# Substitutions in a minibinder against a bacterial J domain-containing protein

The target is a bacterial J domain-containing protein.

Target sequence: MHTHCALSDEEYWVIWNGSYGIVDTVTIEKTQVLNGVTIAWLEEPYNMVGPFNLTELKLNGCINFEACLIMSAQKWQEDQVQLRSESIRLKREAMARAYEQQARYNYQRQQFSHSNAQVSEKLLRAALNLPAAGELTPFEIKTAYRRLAQETHPDQGGSQEEFVRVTQARDALLKRIM

Starting minibinder: SYISQEKFDEFMDKYEKQMAEVKSKKDLAQLATKLHRSLNKLKMFGLLSMDMQMEMMALYKMMVKKLAAQ

A model of the two together, with the target as the first chain:
Amino acid sequence: MHTHCALSDEEYWVIWNGSYGIVDTVTIEKTQVLNGVTIAWLEEPYNMVGPFNLTELKLNGCINFEACLIMSAQKWQEDQVQLRSESIRLKREAMARAYEQQARYNYQRQQFSHSNAQVSEKLLRAALNLPAAGELTPFEIKTAYRRLAQETHPDQGGSQEEFVRVTQARDALLKRIM
Amino acid sequence: SYISQEKFDEFMDKYEKQMAEVKSKKDLAQLATKLHRSLNKLKMFGLLSMDMQMEMMALYKMMVKKLAAQ
């Protein structure tokens, strides 16, 4: 359902994620001028991601917004065939990456499980930087894992071997407690 | 890419604080609705990691449980 404000194209922008093939309209909630450049924030909840360069968006008709693009309504309409083709490609690439990550993860979990058959609980706790003894809850294990997984993730400059090791320590500890 | 962990944590801290400070059932229901809408929009556009989605859903479920207890 459109509103009275829908009569002004300047108040509506398009947000698009090609990997998911998802599109919506968004509005700019706030702007600020900084050194001759206008920066902007979108409406909630997207405002936690910004700001972005509105001057650049108006000049080019589109701008990157994390995993998405923000674009003018005119550019969205003009580029429909190209954007649809790009979305198909992005979806295939996203699926391929997910498949490769899962396969690599499973292979390294299997290798680690063979060597971990006789690993003491103290070593598993050490792998997650947990105390060597004492009561341990599933929440504490998962919290320690999340912190270390971010630090050891290949995208953050960590090694894949370390990421798998941390993941396997979580699984082994949860299995022993639950 | 996803929103930064720092910005996500600030967002979650804000909602947790608001949940603790809310005094009426109506205000808590409004807060829960706002959180759920934010989760759905950010999730739809691929801006949340799986862990972030789980954290937001867990907080939403806590709000719903608190509403049911009133």
């Amino acid at each position: 359902m459109h509103t009275h404000c829908a009569l002004s194209d300047e108040e509506y922008w398009v947000i698009w994620n090609g990997s998911y093939g998802i599109v919506d309209t968004v509005t700019i909630e706030k702007t600020q001028v900084l050194n001759g450049v206008t920066i902007a924030w979108l409406e909630e909840p997207y405002n936690m991601v910004g700001p972005f360069n509105l001057t650049e968006l108006k000049l080019n008709g589109c701008i990157n917004f994390e995993a998405c693009l923000i674009m003018s309504a005119q550019k969205w309409q003009e580029d429909q065939v190209q954007l649809r083709s790009e979305s198909i490609r992005l979806k295939r690439e996203a699926m391929a990456r997910a498949y490769e990550q899962q396969a690599r993860y499973n292979y390294q979990r299997q290798q680690f499980s063979h060597s971990n058959a006789q690993v003491s609980e103290k070593l598993l706790r050490a792998a997650l930087n947990l105390p060597a003894a004492g009561e341990l809850t599933p929440f504490e294990i998962k919290t320690a894992y999340r912190r270390l997984a971010q630090e050891t993730h290949p995208d953050q400059g960590g090694s894949q071997e370390e990421f798998v090791r941390v993941t396997q320590a979580r699984d082994a500890l949860l299995k022993r407690i639950m | 890419s996803y929103i930064s962990q720092e910005k996500f944590d600030e967002f979650m801290d804000k909602y947790e604080k608001q949940m603790a400070e809310v005094k009426s059932k109506k205000d808590l229901a409004q807060l829960a609705t706002k959180l759920h809408r934010s989760l759905n929009k950010l999730k739809m556009f691929g801006l949340l990691s799986m862990d972030m989605q789980m954290e937001m859903m867990a907080l939403y479920k806590m709000m719903v449980k608190k509403l049911a207890a009133q």

All structures and effects described here come from computation, not from experiment.

## Trial 1: K41L+F45W

The K41L+F45W variant seems, by prediction, to have lower affinity than the starting design. In the binder's helix 2, Lys41 normally rests on the target's Pro45 and Tyr46, while Phe45 covers target Ile15, Ile22, Val23, Asp24, Tyr46 and Cys68. The variant cannot be placed reliably. Tryptophan may be too bulky here, although either substitution could be responsible.

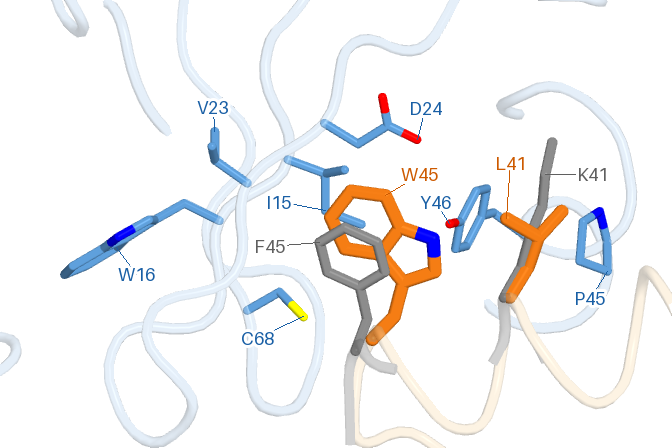
K41L+F45W on the earlier pose near target Ile15, Pro45 and Tyr46, with old side chains gray, new ones orange and target residues blue. Each close-up shows one of several predicted models, with close polar atoms joined by dashes; the text goes by what most predictions agree on, which may be fewer bonds.

## Trial 2: Y2G+M44N

Y2G+M44N greatly raises predicted affinity over the starting design. Tyr2, in the binder's N-terminal loop, only grazes target Glu66, whereas Gly2 makes a backbone hydrogen bond to it. In helix 2, Asn44 packs against target Ile22, which Met44 hardly reached. The pose shifts, perhaps because smaller side chains let the binder settle differently. Both substitutions are kept.

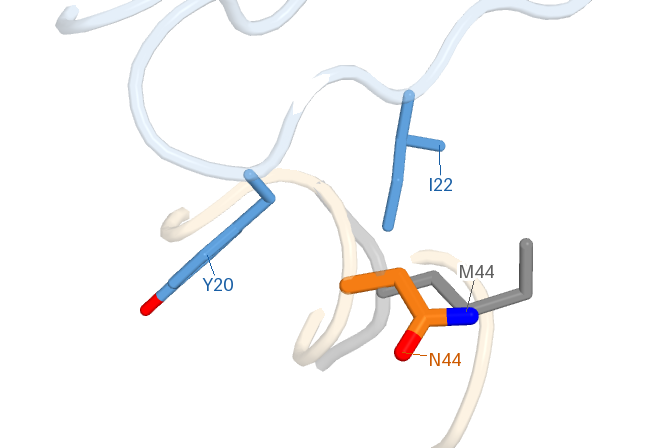
M44N beside target Tyr20 and Ile22.

## Trial 3: F11W+K17Q

With F11W+K17Q, computed affinity falls below that of the best design so far. Phe11, in helix 1, lies against the target's Glu44 and Met48; Trp11 keeps Met48 but trades Glu44 for Pro45. Target Glu44 also loses a salt bridge from binder Lys14 and a hydrogen bond from binder Tyr15. Position 17 makes no lasting contact either way, so I suspect the larger ring disturbs this polar cluster.

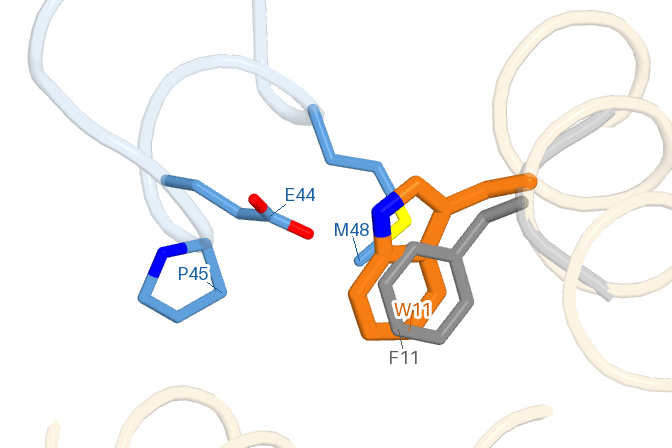
F11W with target Glu44, Pro45 and Met48.

## Trial 4: K7E+F11L

Between K7E+F11L and the best design so far, predicted binding strongly favors the latter. In helix 1, Glu7 largely gives up Lys7's packing on target Met48, and Leu11 holds Met48 but misses Glu44. Binder Tyr15 loses its hydrogen bond, and binder Lys41 leaves target Tyr46. A new salt bridge from binder Lys34 to target Glu44 apparently cannot compensate.

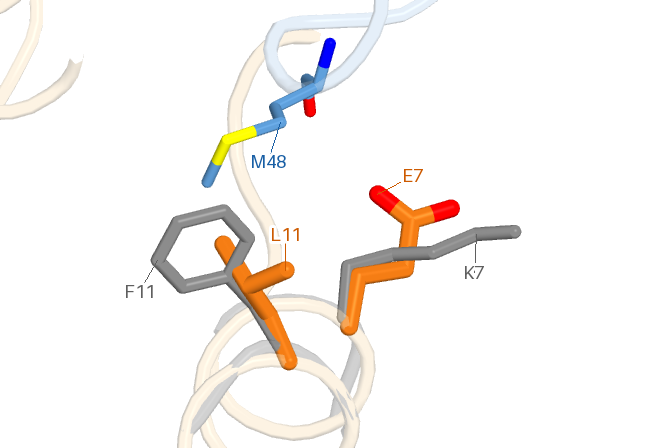
K7E+F11L around target Met48.

## Trial 5: K43R+F45K

Introducing K43R+F45K improves modelled affinity over the best design so far. Position 43 of helix 2 just brushes target Tyr20, before and after. Lys45 covers less surface than Phe45, but retains the target's Ile15, Tyr46 and Cys68 and the backbone hydrogen bond to Asn17, and adds a hydrogen bond to the target's Ile22 backbone. Lysine plausibly suits this site by pairing a greasy stem with a donor at its tip. Both substitutions are kept, although binder Ile3 loses target Val49.

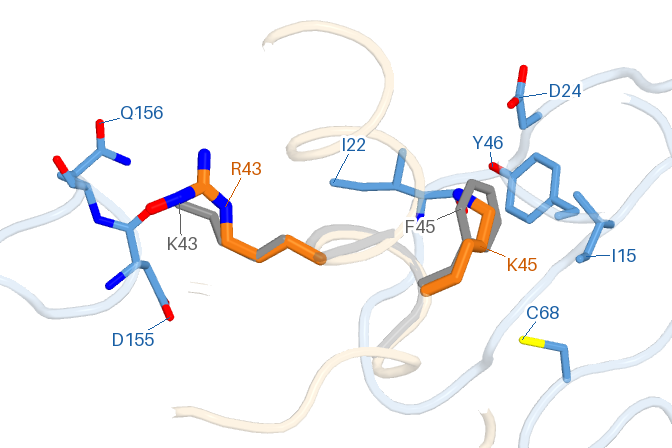
K43R+F45K with target Ile15, Ile22, Asp24, Tyr46 and Cys68.

## Trial 6: N44M+K45F

The N44M+K45F variant appears to bind more weakly in the model than the best design so far. Met44 packs on target Ile22, as Asn44 does. Phe45 spreads over the target's Ile22, Val23 and Asp24 again, but both hydrogen bonds made at Lys45 disappear. Broader packing seems a poor exchange for those polar contacts.

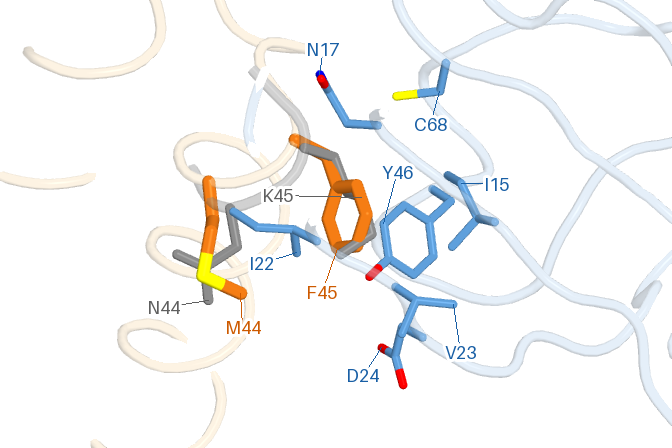
N44M+K45F among target Asn17, Ile22, Asp24 and Tyr46.

## Trial 7: S4P+M50F

Take S4P+M50F: expected affinity is raised relative to the best design so far. Loop position 4 still only skims target Met48, and position 50, in helix 3, has no persistent contact before or after. Binder Ile3 regains target Val49 as binder Leu47 loses it. Proline might stiffen the loop, but the contacts do not really explain the gain. Both substitutions are carried forward.

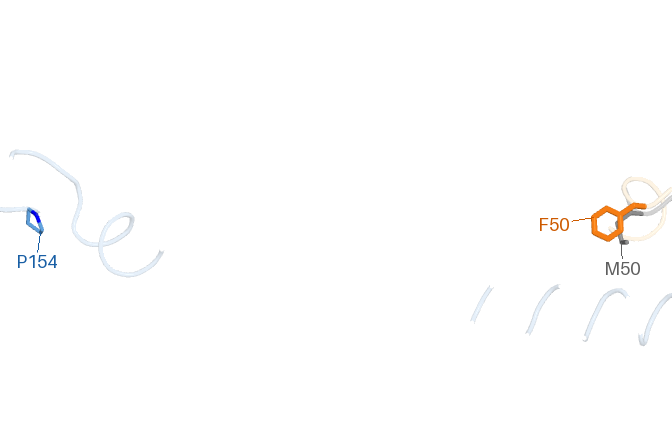
M50F with target Pro154.

## Trial 8: A20K+K45L

For A20K+K45L, predicted affinity is down on the best design so far. Position 20, in helix 1, has no steady contact in either form. Leu45 preserves the hydrophobic packing and the backbone bond to target Asn17, but its side chain cannot donate a hydrogen bond to the target's Ile22 backbone. Binder Asn44 also slips off Ile22. This again suggests that lysine's amino group matters.

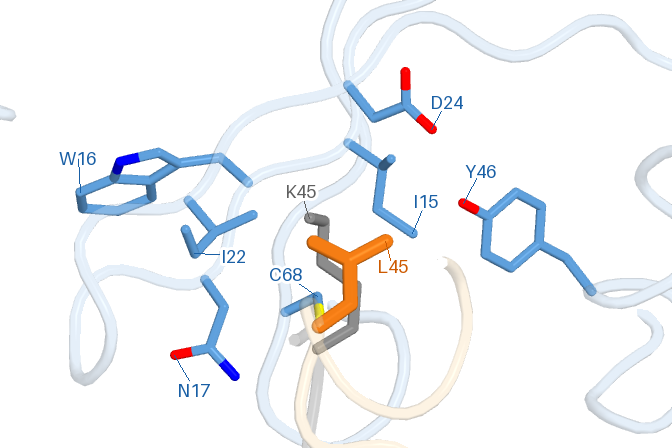
K45L near target Ile15, Asn17, Ile22 and Tyr46.

## Trial 9: F8L+K45E

Comparing F8L+K45E with the best design so far, the variant loses heavily on computed binding. Leu8 drops the marginal contact that Phe8, in helix 1, has with target Met48. Glu45 keeps none of the lysine's contacts, and the binder sits differently. A carboxylate cannot donate to a backbone carbonyl, and may be repelled by the target's nearby Asp24.

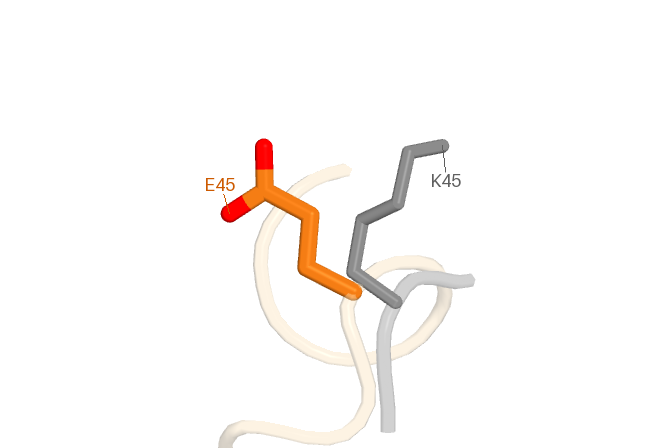
K45E, with no target residue near enough to draw.

## Trial 10: G2A+L42F

G2A+L42F leaves predicted affinity badly compromised against the best design so far. Gly2 by now only grazes the target's Val49 and Glu66, while Leu42, in helix 2, packs against target Pro45 and Tyr46. No dependable pose emerges for the variant. The ring may crowd that patch, or alanine may restrict the loop; the trial cannot separate the two.

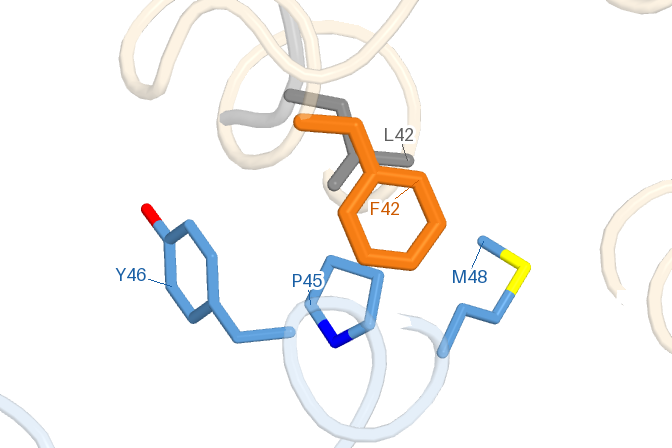
L42F on the earlier pose, with target Pro45, Tyr46 and Met48.

## Trial 11: F11V+K34R

The F11V+K34R variant looks far weaker in modelled affinity than the best design so far, and its placement is uncertain. Lys34, in helix 2, scarcely meets target Glu44, and arginine preserves its charge. Valine is the likelier problem: short and β-branched, it probably cannot span target Glu44 and Met48 as Phe11 does.

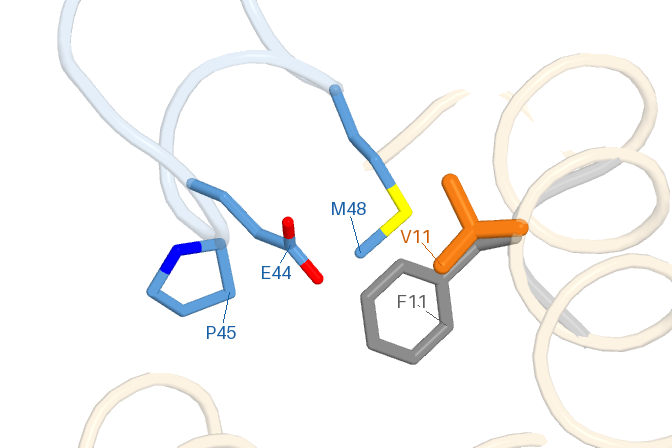
F11V on the earlier pose, with target Glu44, Pro45 and Met48.

## Trial 12: F11L+K14V

Consider F11L+K14V, which sharply lowers predicted affinity relative to the best design so far. Val14 cannot form Lys14's salt bridge to target Glu44, and Leu11 holds neither Glu44 nor Met48. The binder adopts another pose, presumably because helix 1 has lost a charged and a hydrophobic anchor together.

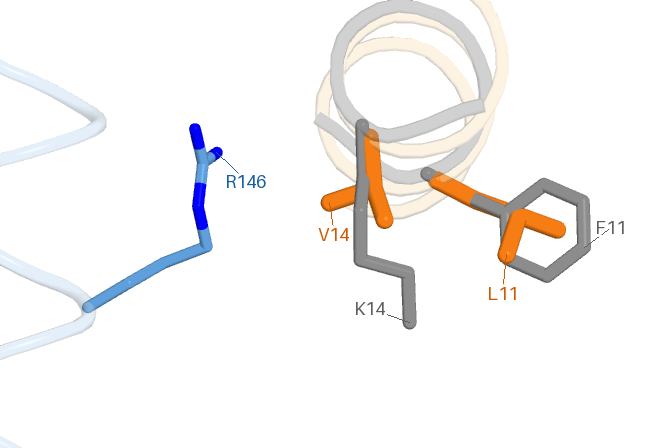
F11L+K14V with target Arg146, the old binder overlaid on the new pose.

## Trial 13: K14F+K45E

With K14F+K45E, computed affinity drops far below that of the best design so far. The salt bridge to target Glu44 goes, as does everything binder Lys45 contributed, and neither new residue finds a stable partner in the altered pose. Replacing two positive charges with a ring and an acid probably suits this acidic surface poorly.

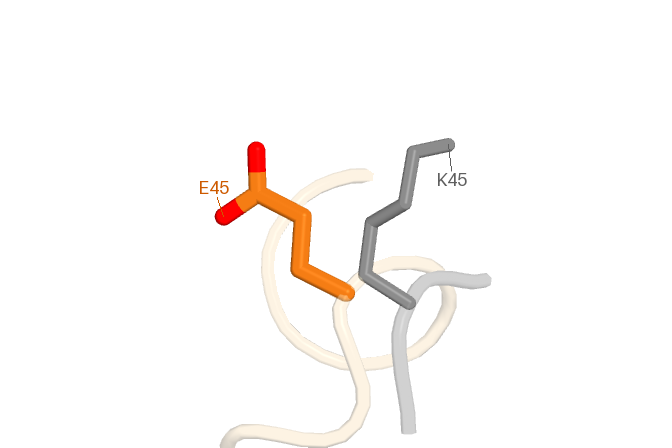
K45E, with no target residue within drawing range.

## Trial 14: G2Y+K45F

G2Y+K45F against the best design so far is a large predicted loss in binding. Tyr2 only brushes target Glu66. Phe45 packs broadly and keeps the bond to target Asn17, but lacks the one to the Ile22 backbone. Binder Phe11 leaves target Glu44, and binder Leu42 swaps target Tyr46 for Met48. New contacts from binder Ser1 to target Glu66 and binder Leu47 to target Val49 seemingly fall short of offsetting this.

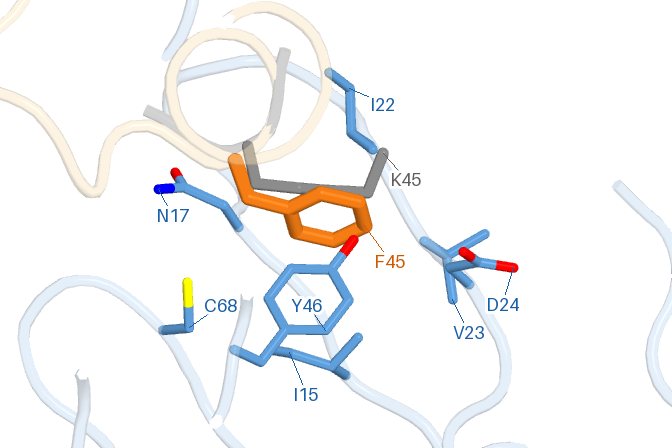
K45F among target Ile15, Asn17, Ile22, Asp24 and Tyr46.

## Trial 15: G2Y+K7I

Introduced together, G2Y+K7I severely reduce expected affinity compared with the best design so far, and yield no trustworthy pose. Isoleucine may not reproduce the way Lys7's long chain lies on target Met48. Gly2 contributes little contact, yet each variant replacing it fares much worse, hinting that the loop needs its smallness or flexibility.

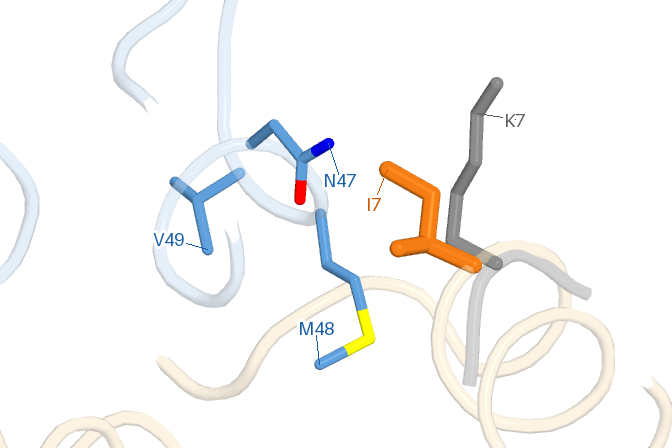
K7I on the earlier pose, with target Asn47, Met48 and Val49.

## Trial 16: L42N+K45Y

The L42N+K45Y variant's predicted affinity is much lower than that of the best design so far, with no convincing placement. Asparagine puts a polar amide where Leu42 meets the target's Pro45 and Tyr46, and tyrosine replaces Lys45's flexible, charged chain with a rigid ring. Either could unseat helix 2.

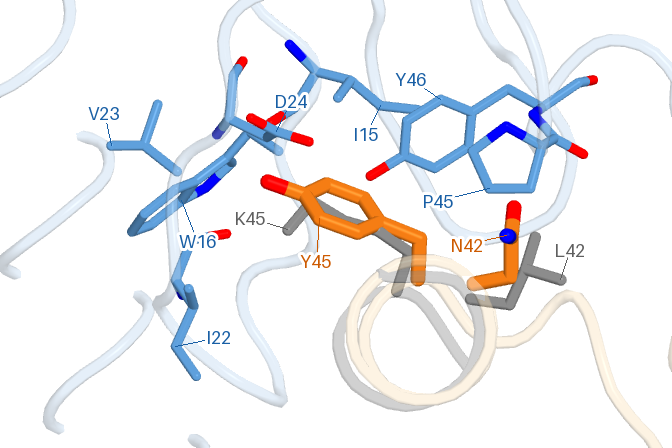
L42N+K45Y on the earlier pose, with target Ile22, Asp24, Pro45 and Tyr46.

## Trial 17: K41F+K45W

K41F+K45W also lowers modelled affinity greatly relative to the best design so far, leaving the pose unresolved. Both binder lysines pack against target Tyr46, one helical turn apart. Two large rings there may crowd the site, and they remove positive charge as well.

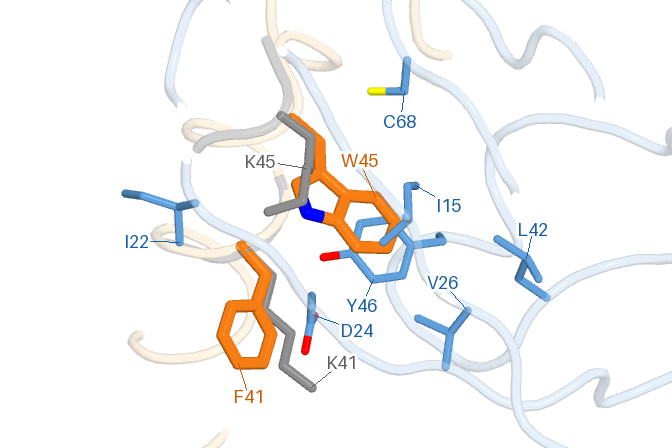
K41F+K45W on the earlier pose, with target Ile15, Ile22, Asp24 and Tyr46.

## The best design and what the target favors

The overall best comes from trial 7 and carries Y2G+S4P+K43R+M44N+F45K+M50F. It is predicted to bind far better than the starting design, with a confidently modelled interface.

Final sequence: SGIPQEKFDEFMDKYEKQMAEVKSKKDLAQLATKLHRSLNKLRNKGLLSFDMQMEMMALYKMMVKKLAAQ

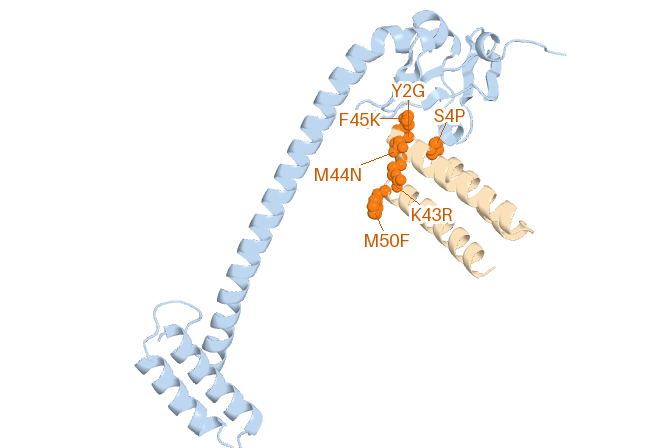
The final complex, with the target pale blue, the binder pale orange and side chains that differ from the start as orange spheres.

Because substitutions came in pairs, individual preferences are inferences. On binder helix 2, the predictions favor Lys45, which packs on the target's Ile15, Tyr46 and Cys68 while hydrogen bonding to Asn17 and the Ile22 backbone. Beside it, the target's Pro45–Tyr46 patch takes the aliphatic chains of binder Lys41 and Leu42, with binder Ser38 on Pro45, Leu47 on Tyr46 and a compact Asn44 on Ile22.

On helix 1, they favor Phe11 across target Glu44 and Met48, with binder Lys14 supplying a positive charge and Tyr15 a hydrogen bond to Glu44. Binder Ile3 and Lys7 cover target Met48, and the loop does best with Gly2 and the Pro4 that accompanied Phe50.

The predictions argue against acidic, aromatic or purely aliphatic residues at binder position 45, hydrophobic replacements for Lys7, Lys14 or Lys41, an acid at 7, a ring or amide at 42, larger or smaller substitutes for Phe11, and any added side chain at position 2.